Editing a nanobody against a Kribbella DUF2188 protein

The target is a DUF2188 domain-containing protein from Kribbella, possibly a single domain of it: MDDVETYYDDGEWKCRWVNGREPFASGTDMSRLIAQGATVAHWYAVDHIIRDADGAIIERNSYRNAGDCSEPLLDSHRKSATPRRASA

The starting nanobody, numbered sequentially like the target, is: QVQLVESGGGLVQPGGRLRLSCAASGFTFSDYLMQWYRQSPGTERELVAAIGNDGNRTDYGDSVKGRFTISRDNAKTTVYLEMNSLKPEDTATYYCSAISPRSNYWGRGTQVTVSS

The two are predicted to dock like this:
């Protein structure tokens, strides 16, 4: 349970630790919840899993190795970035 | 016996400033990411600011960036929110929260009212 996911549930976008019991963030704006999840995942050096409203993974960004090429995500620096599919 | 207690809220005129504090106890404070949220009646909770375990990383919601500053003092187990250039739309109950892979905690909130 050490990765972070942004997901849709109960009419809202939420962030939680994967297999965690409760979300640590929620709201109606997908882009804001993606940014919030990315910040936490970055700061804890884990993956950030982004799911669509049906639960399918559409993007996974890894922060596990400091030298990876994924851009660090902060609320002001990544909002509006085009989502990438997580199929790779 | 975990507690997060917010204080420092109040009534202030537009353009004014306030400083909020959140005193924490009952857990290892330096293991937790700390956040400030706010909520007005009839609206959803909005992330205001976040600060990493050691205080070196911060992030802000777009609506408060440049006006609010989050900080923490791990020796005093307290997180702060310095609010400047306050606007009526900043009126809300402000909550602190503590986040880790193990658990999440929420405070009871302190009221901030900005009115002319």

All structures and binding outcomes here are computed predictions, and none has been measured.

1. For Q35G, the model expects binding to fall relative to the starting design, our reference. Q35, in the binder's CDR1, only grazes target F24, yet with glycine there the complex cannot be modelled reliably. Removing the side chain may leave a cavity or loosen the binder's own structure.

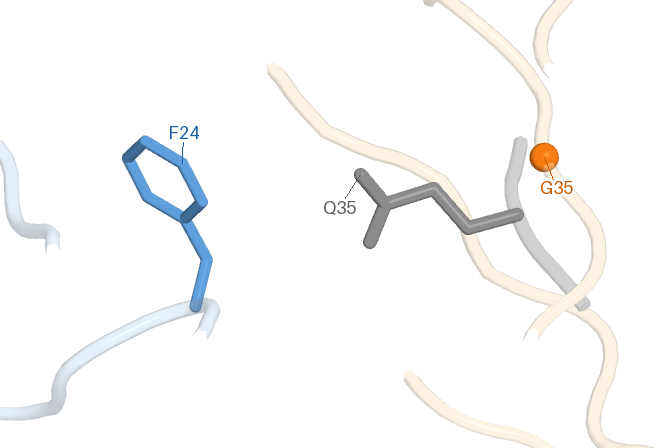
Q35G near target F24, with the old side chain in gray, the new one in orange and target residues in blue. Each close-up shows one of several predicted models, with close polar atoms joined by dashes; the text goes by what most predictions agree on, which may be fewer bonds.

2. I51Y in the binder is expected to lower affinity for the target. This CDR2 isoleucine brushes target W43, and the tyrosine variant has no dependable docking position. Position 51 usually points into a nanobody's core, where a large ring may fit poorly.

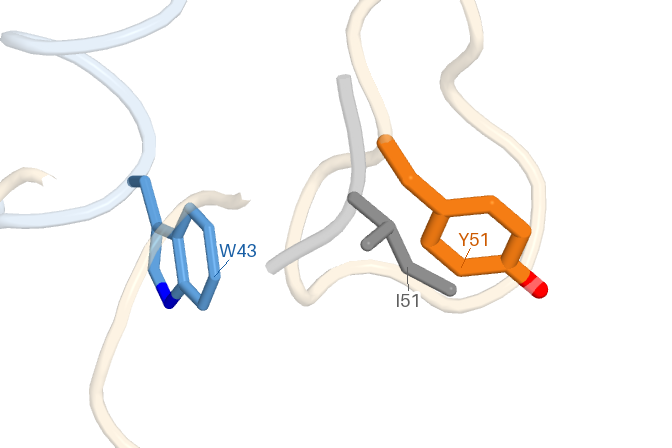
I51Y beside target W43.

3. With D31E, Y32F and R57S together, predicted affinity sinks below the reference. In CDR1, D31 makes a backbone hydrogen bond with target Y44, and Y32 skims the same residue. In CDR2, R57 hydrogen-bonds to target H42 and lies against W43. The variant's placement is uncertain, and the result alone cannot tell us which edit is responsible.

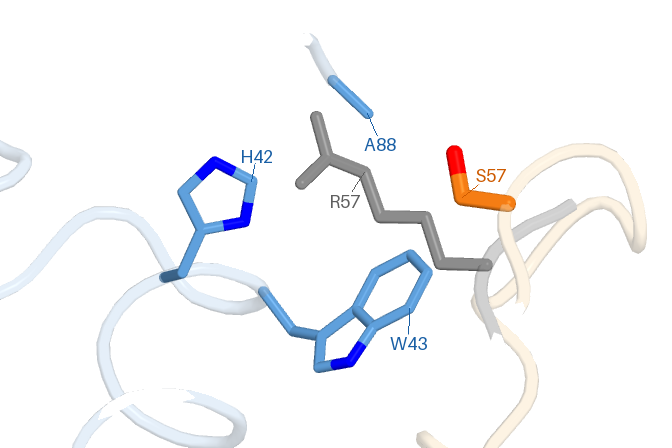
R57S with target H42, W43 and A88.

4. R57S alone on the binder: predicted binding is down against the reference. Again no convincing complex emerges, so this edit could account for round 3. Serine is probably too short to replace arginine's reach toward target H42 or its cover over the W43 ring.

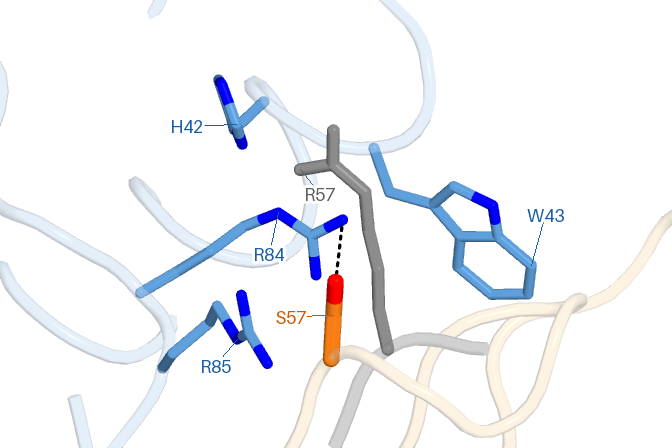
R57S with target H42, W43, R84 and R85.

5. For D31S, the model expects binding to hold about level. The backbone hydrogen bond to target Y44 gives way to a glancing contact, apparently at little cost. This CDR1 position seems not to need its negative charge, but without a gain the reference keeps D31.

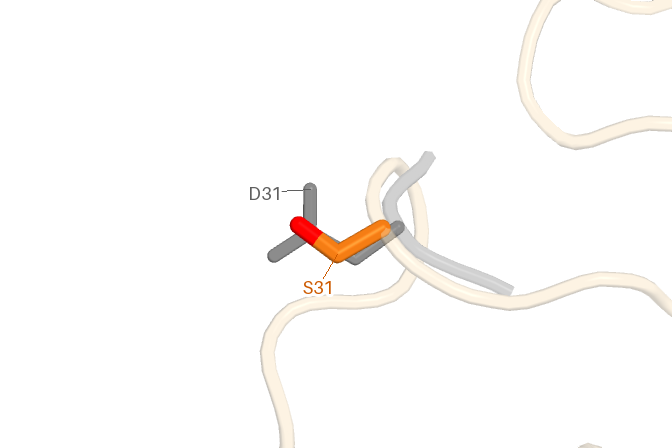
D31S, with no target residue close enough to be drawn.

6. Y32W, D59I and P101M together are expected to lower affinity sharply. In the reference, Y32 lies at the edge of target Y44, D59 in CDR2 hydrogen-bonds to target T39 and touches W43, and P101 in CDR3 nestles against target W17 and Y44. The variant cannot be placed with confidence. Added bulk, a lost polar group and a less rigid loop are all possible causes.

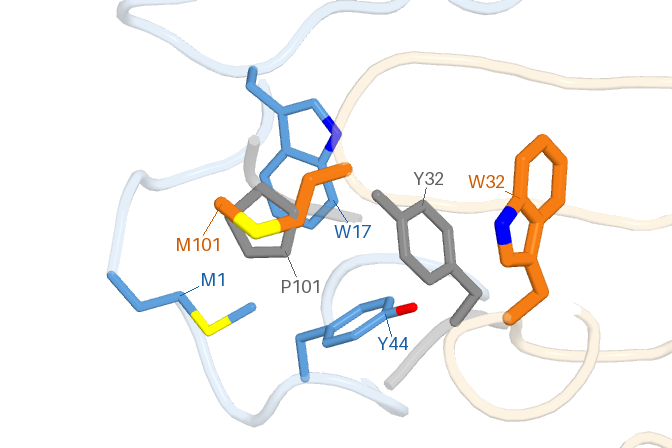
P101M and Y32W with target M1, W17 and Y44.

7. The D59V variant's affinity probably drops below the reference. Valine still rests against target W43, but it has no polar group to keep the hydrogen bond with T39. That suggests hydrophobic contact alone is not enough at this spot on the target's helix.

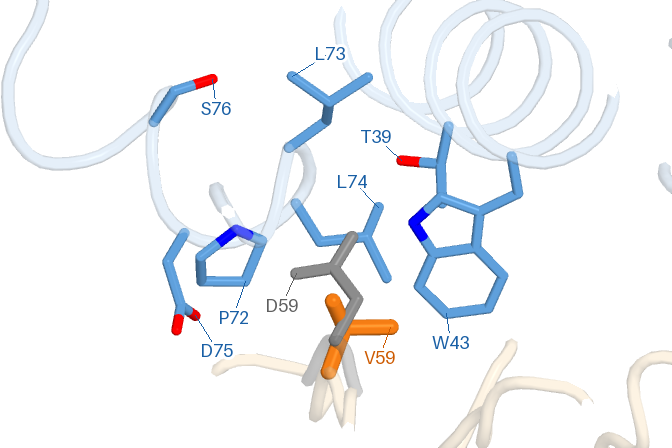
D59V with target T39, W43 and the stretch from P72 to S76.

8. N53T, S100G and N104S on the binder: predicted binding is far down. N53 in CDR2 has no lasting contact with the target. In CDR3, S100 makes a backbone hydrogen bond with target W17, and N104 leans on F24. The model finds no trustworthy arrangement for the variant. Glycine keeps the backbone atoms but may make the loop too flexible, though its effect is not isolated here.

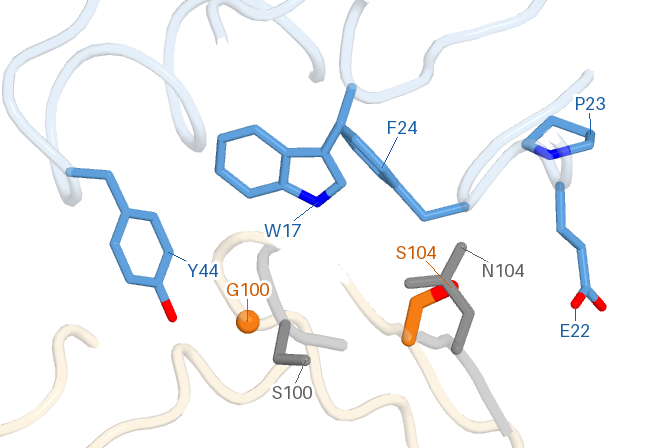
N104S and S100G with target W17, E22, P23, F24 and Y44.

9. For R57Y, the model expects binding to fall. Tyrosine could in principle stack on target W43 and hydrogen-bond to H42, but the complex is left unresolved. Since serine also loses ground here, arginine's long, flexible, positively charged side chain may matter more than size alone.

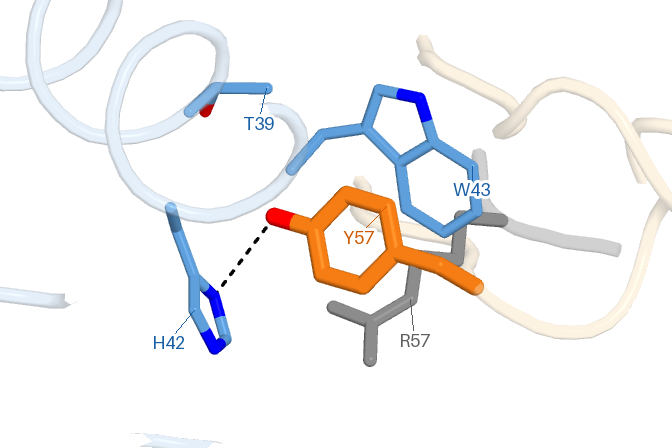
R57Y with target T39, H42 and W43.

10. L33V, D59R and S100I together are expected to lower affinity greatly. L33 in CDR1 sits against target V40, W43 and Y44, a hydrophobic patch on the helix. The edits shorten that side chain, reverse the charge next to target T39 and add bulk by target W17. With no reliable model of the complex, their effects cannot be separated.

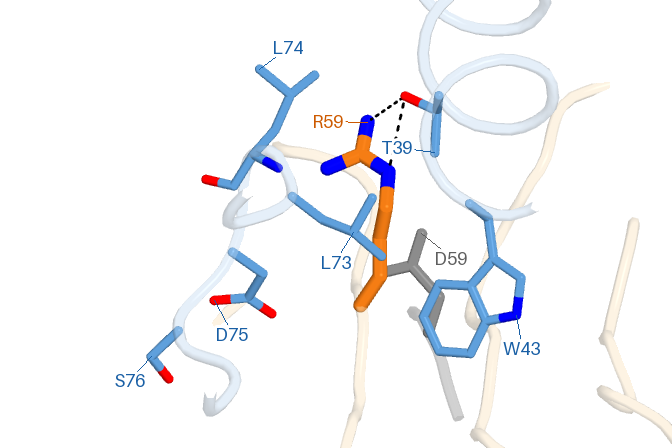
D59R with target T39, W43 and the stretch from L73 to S76.

11. The N53M variant's predicted affinity rises far above the reference. Where asparagine made no steady contact, methionine reaches from CDR2 to lie against target Y44. Its flexible, sulfur-containing side chain suits an aromatic ring, and this plausibly outweighs the loss of contact between binder Y37 and target A25. N53M is carried forward in the new reference.

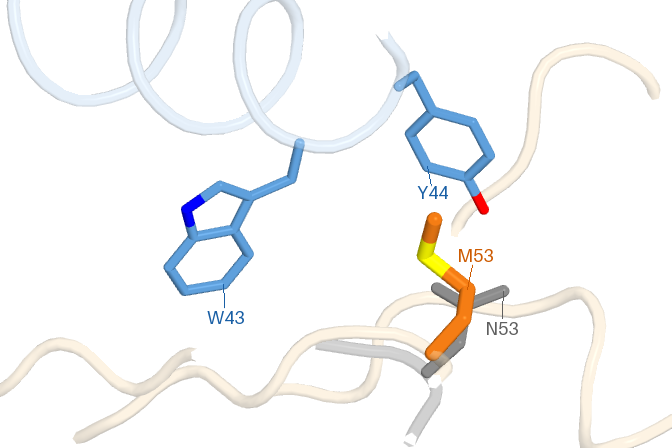
N53M with target W43 and Y44.

12. N104T on the binder: predicted binding is down against the reference. Threonine keeps the CDR3 contact with target F24, and binder R57 even gains a hydrogen bond to the backbone of target W43. The contacts do not explain the decline.

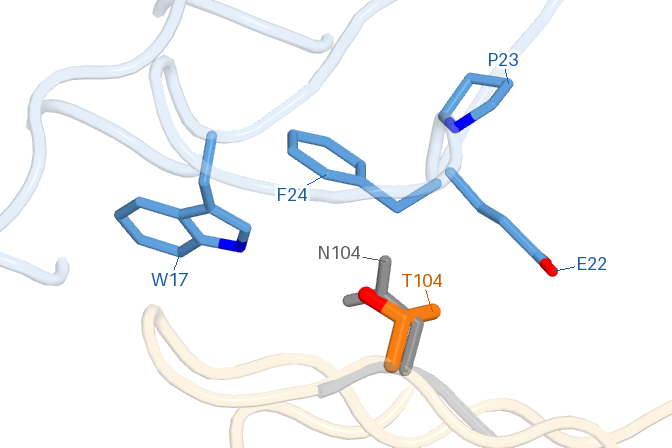
N104T with target W17, E22, P23 and F24.

13. For N104S, the model expects binding to fall. Asparagine sits firmly against target F24, whereas the smaller serine only brushes P23 and F24. Reduced contact may contribute, but it cannot be the whole story at this position, because threonine keeps the contact and also does worse.

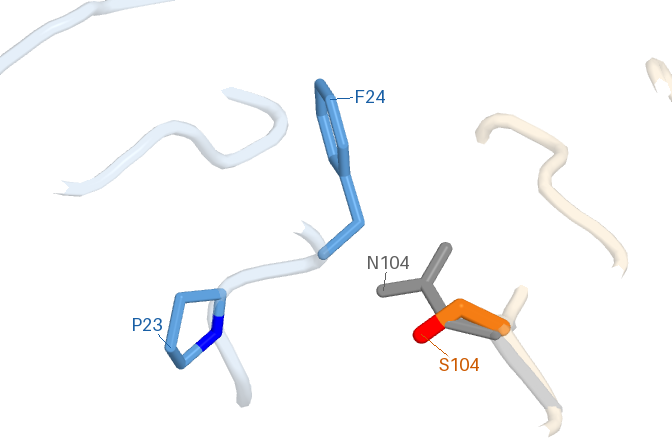
N104S near target P23 and F24, with the old binder laid onto the new pose.

14. G52K in the binder is expected to raise affinity for the target. Glycine at this CDR2 position scarcely reaches target W43. Lysine lays its chain against that ring and forms a salt bridge with target D68, so both its hydrocarbon stem and its charged tip may help. G52K joins N53M in the reference.

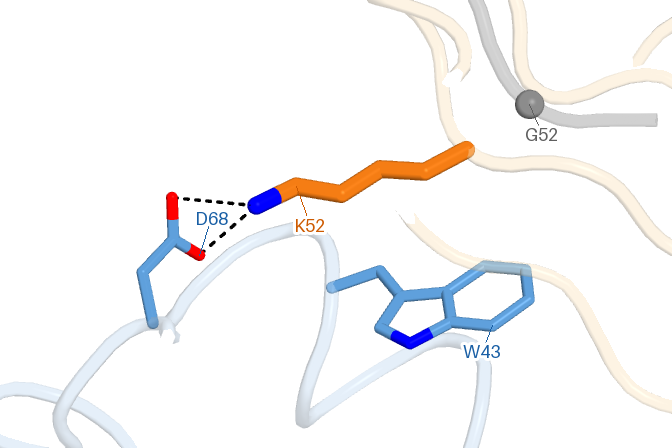
G52K with target W43 and D68.

15. With L33R, D59F and P101D, predicted affinity sinks far below the reference. L33 covers target V40, W43 and Y44 and now also makes a backbone hydrogen bond with Y44. D59 touches target W43, and P101 meets W17 and Y44. The variant has no credible bound position. Putting charges into hydrophobic contacts is a plausible cause, though the bulky F59 could also contribute.

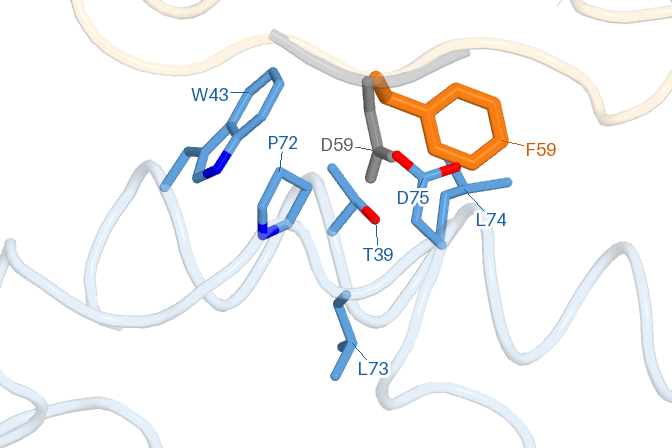
D59F with target T39, W43 and P72 to D75, with the variant laid onto the earlier design's pose.

16. N104V on the binder: predicted binding is far down. Valine contacts target E22 as well as F24, and framework residue E44 of the binder gains contact with target G27, so lost contact is no explanation. Valine and threonine both branch near the backbone, which may strain CDR3, and valine also brings a nonpolar group to a charged glutamate.

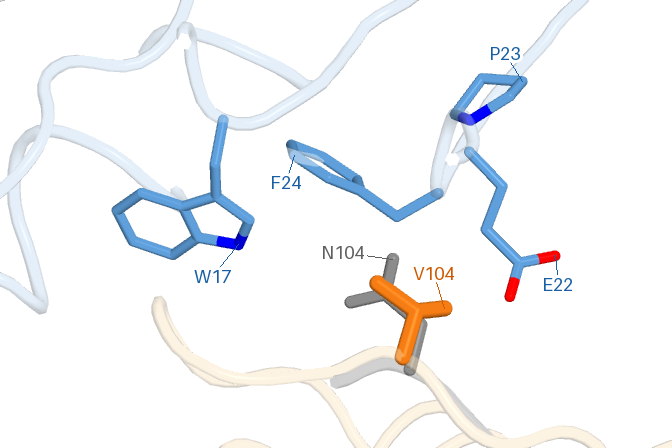
N104V with target W17, E22, P23 and F24.

17. For Y32I, I51F and N104H together, the model expects binding to fall steeply. Y32 and I51 only skim target Y44 and W43, respectively, while N104 lies against F24. The variant's docking is too uncertain to read. A ring at position 51 echoes round 2, but any of these edits could be responsible.

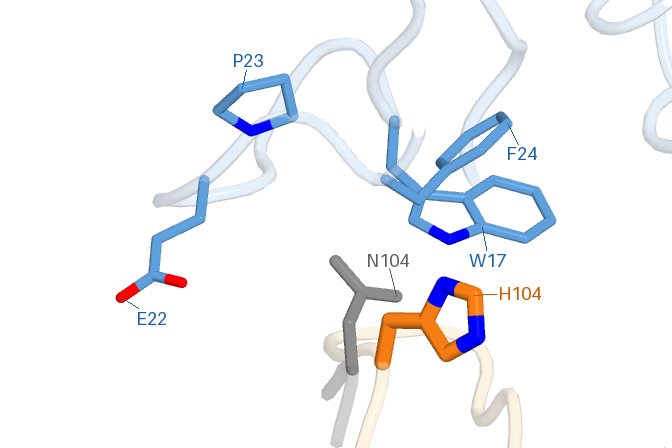
N104H with target W17, E22, P23 and F24.

18. L33I, I99V and N104S together are expected to raise affinity. I33 keeps the contacts with target V40, W43 and Y44, though not the backbone hydrogen bond. V99 in CDR3 lets go of target W17 but retains F24 and its own backbone hydrogen bond with Y44. S104 only grazes target P23 and F24, and binder E44 gains contact with target G27. These contacts offer no clear reason for the gain. N104S was unfavorable alone in round 13, so the other edits or the intervening G52K may offset it or change its effect. All three edits enter the reference.

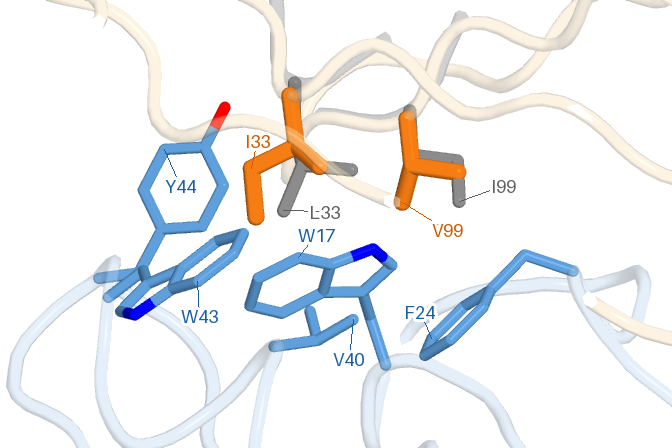
L33I and I99V with target W17, F24, V40, W43 and Y44.

19. The K52L variant's affinity probably sinks far below the reference. K52 still lies along target W43, although its salt bridge with D68 is no longer seen. With leucine, the model cannot settle on a complex. Lysine's unbranched reach or positive charge seems to suit the ring better than compact hydrophobic bulk, so K52 stays.

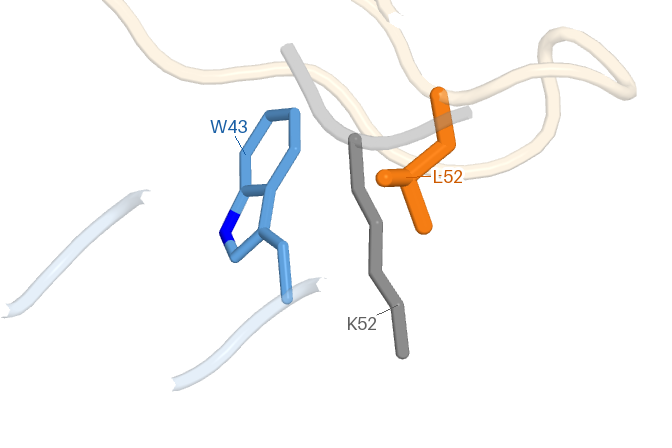
K52L beside target W43.

The best design overall comes from round 18. It carries L33I, G52K, N53M, I99V and N104S, and is predicted to bind far better than the starting nanobody.

Its sequence is: QVQLVESGGGLVQPGGRLRLSCAASGFTFSDYIMQWYRQSPGTERELVAAIKMDGNRTDYGDSVKGRFTISRDNAKTTVYLEMNSLKPEDTATYYCSAVSPRSSYWGRGTQVTVSS

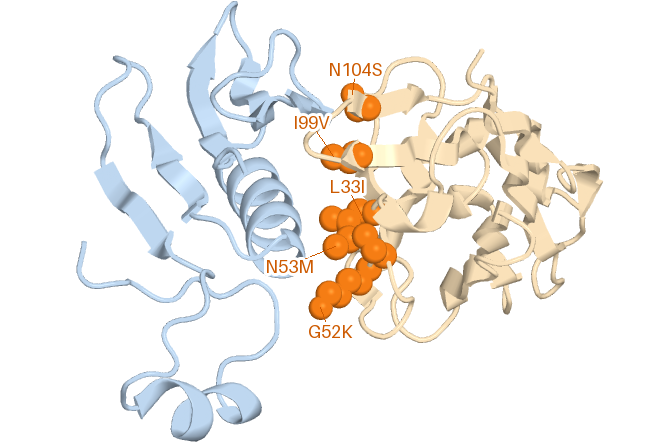
The final complex, with the target in pale blue, the binder in pale orange and the side chains that differ from the start as orange spheres.

The predictions favor a binder that surrounds the target's helical W43 and Y44. That means a branched hydrophobic side chain at binder position 33, which also covers target V40, and methionine at 53 against Y44. Along W43, they favor long, positively charged side chains at 52 and 57, with A50 alongside. Aspartate at 59 adds a hydrogen bond to target T39.

On the target's strands, the favored CDR3 places a compact hydrophobic residue at 99 against F24, with S100 making a backbone hydrogen bond to W17 and P101 against W17 and Y44. The framework contributes too, with binder Y37 and L47 meeting target Q36, and binder E44 hydrogen-bonding to target T28. Binder position 31 tolerates serine.

The predictions disfavor glycine at 35, tyrosine at 51, leucine at 52, serine or tyrosine at 57, valine at 59, and threonine or valine at 104. Serine at 104 is supported only in the final combination. Charges at 33 and 101 also deserve caution, although they were tried only as part of a larger change.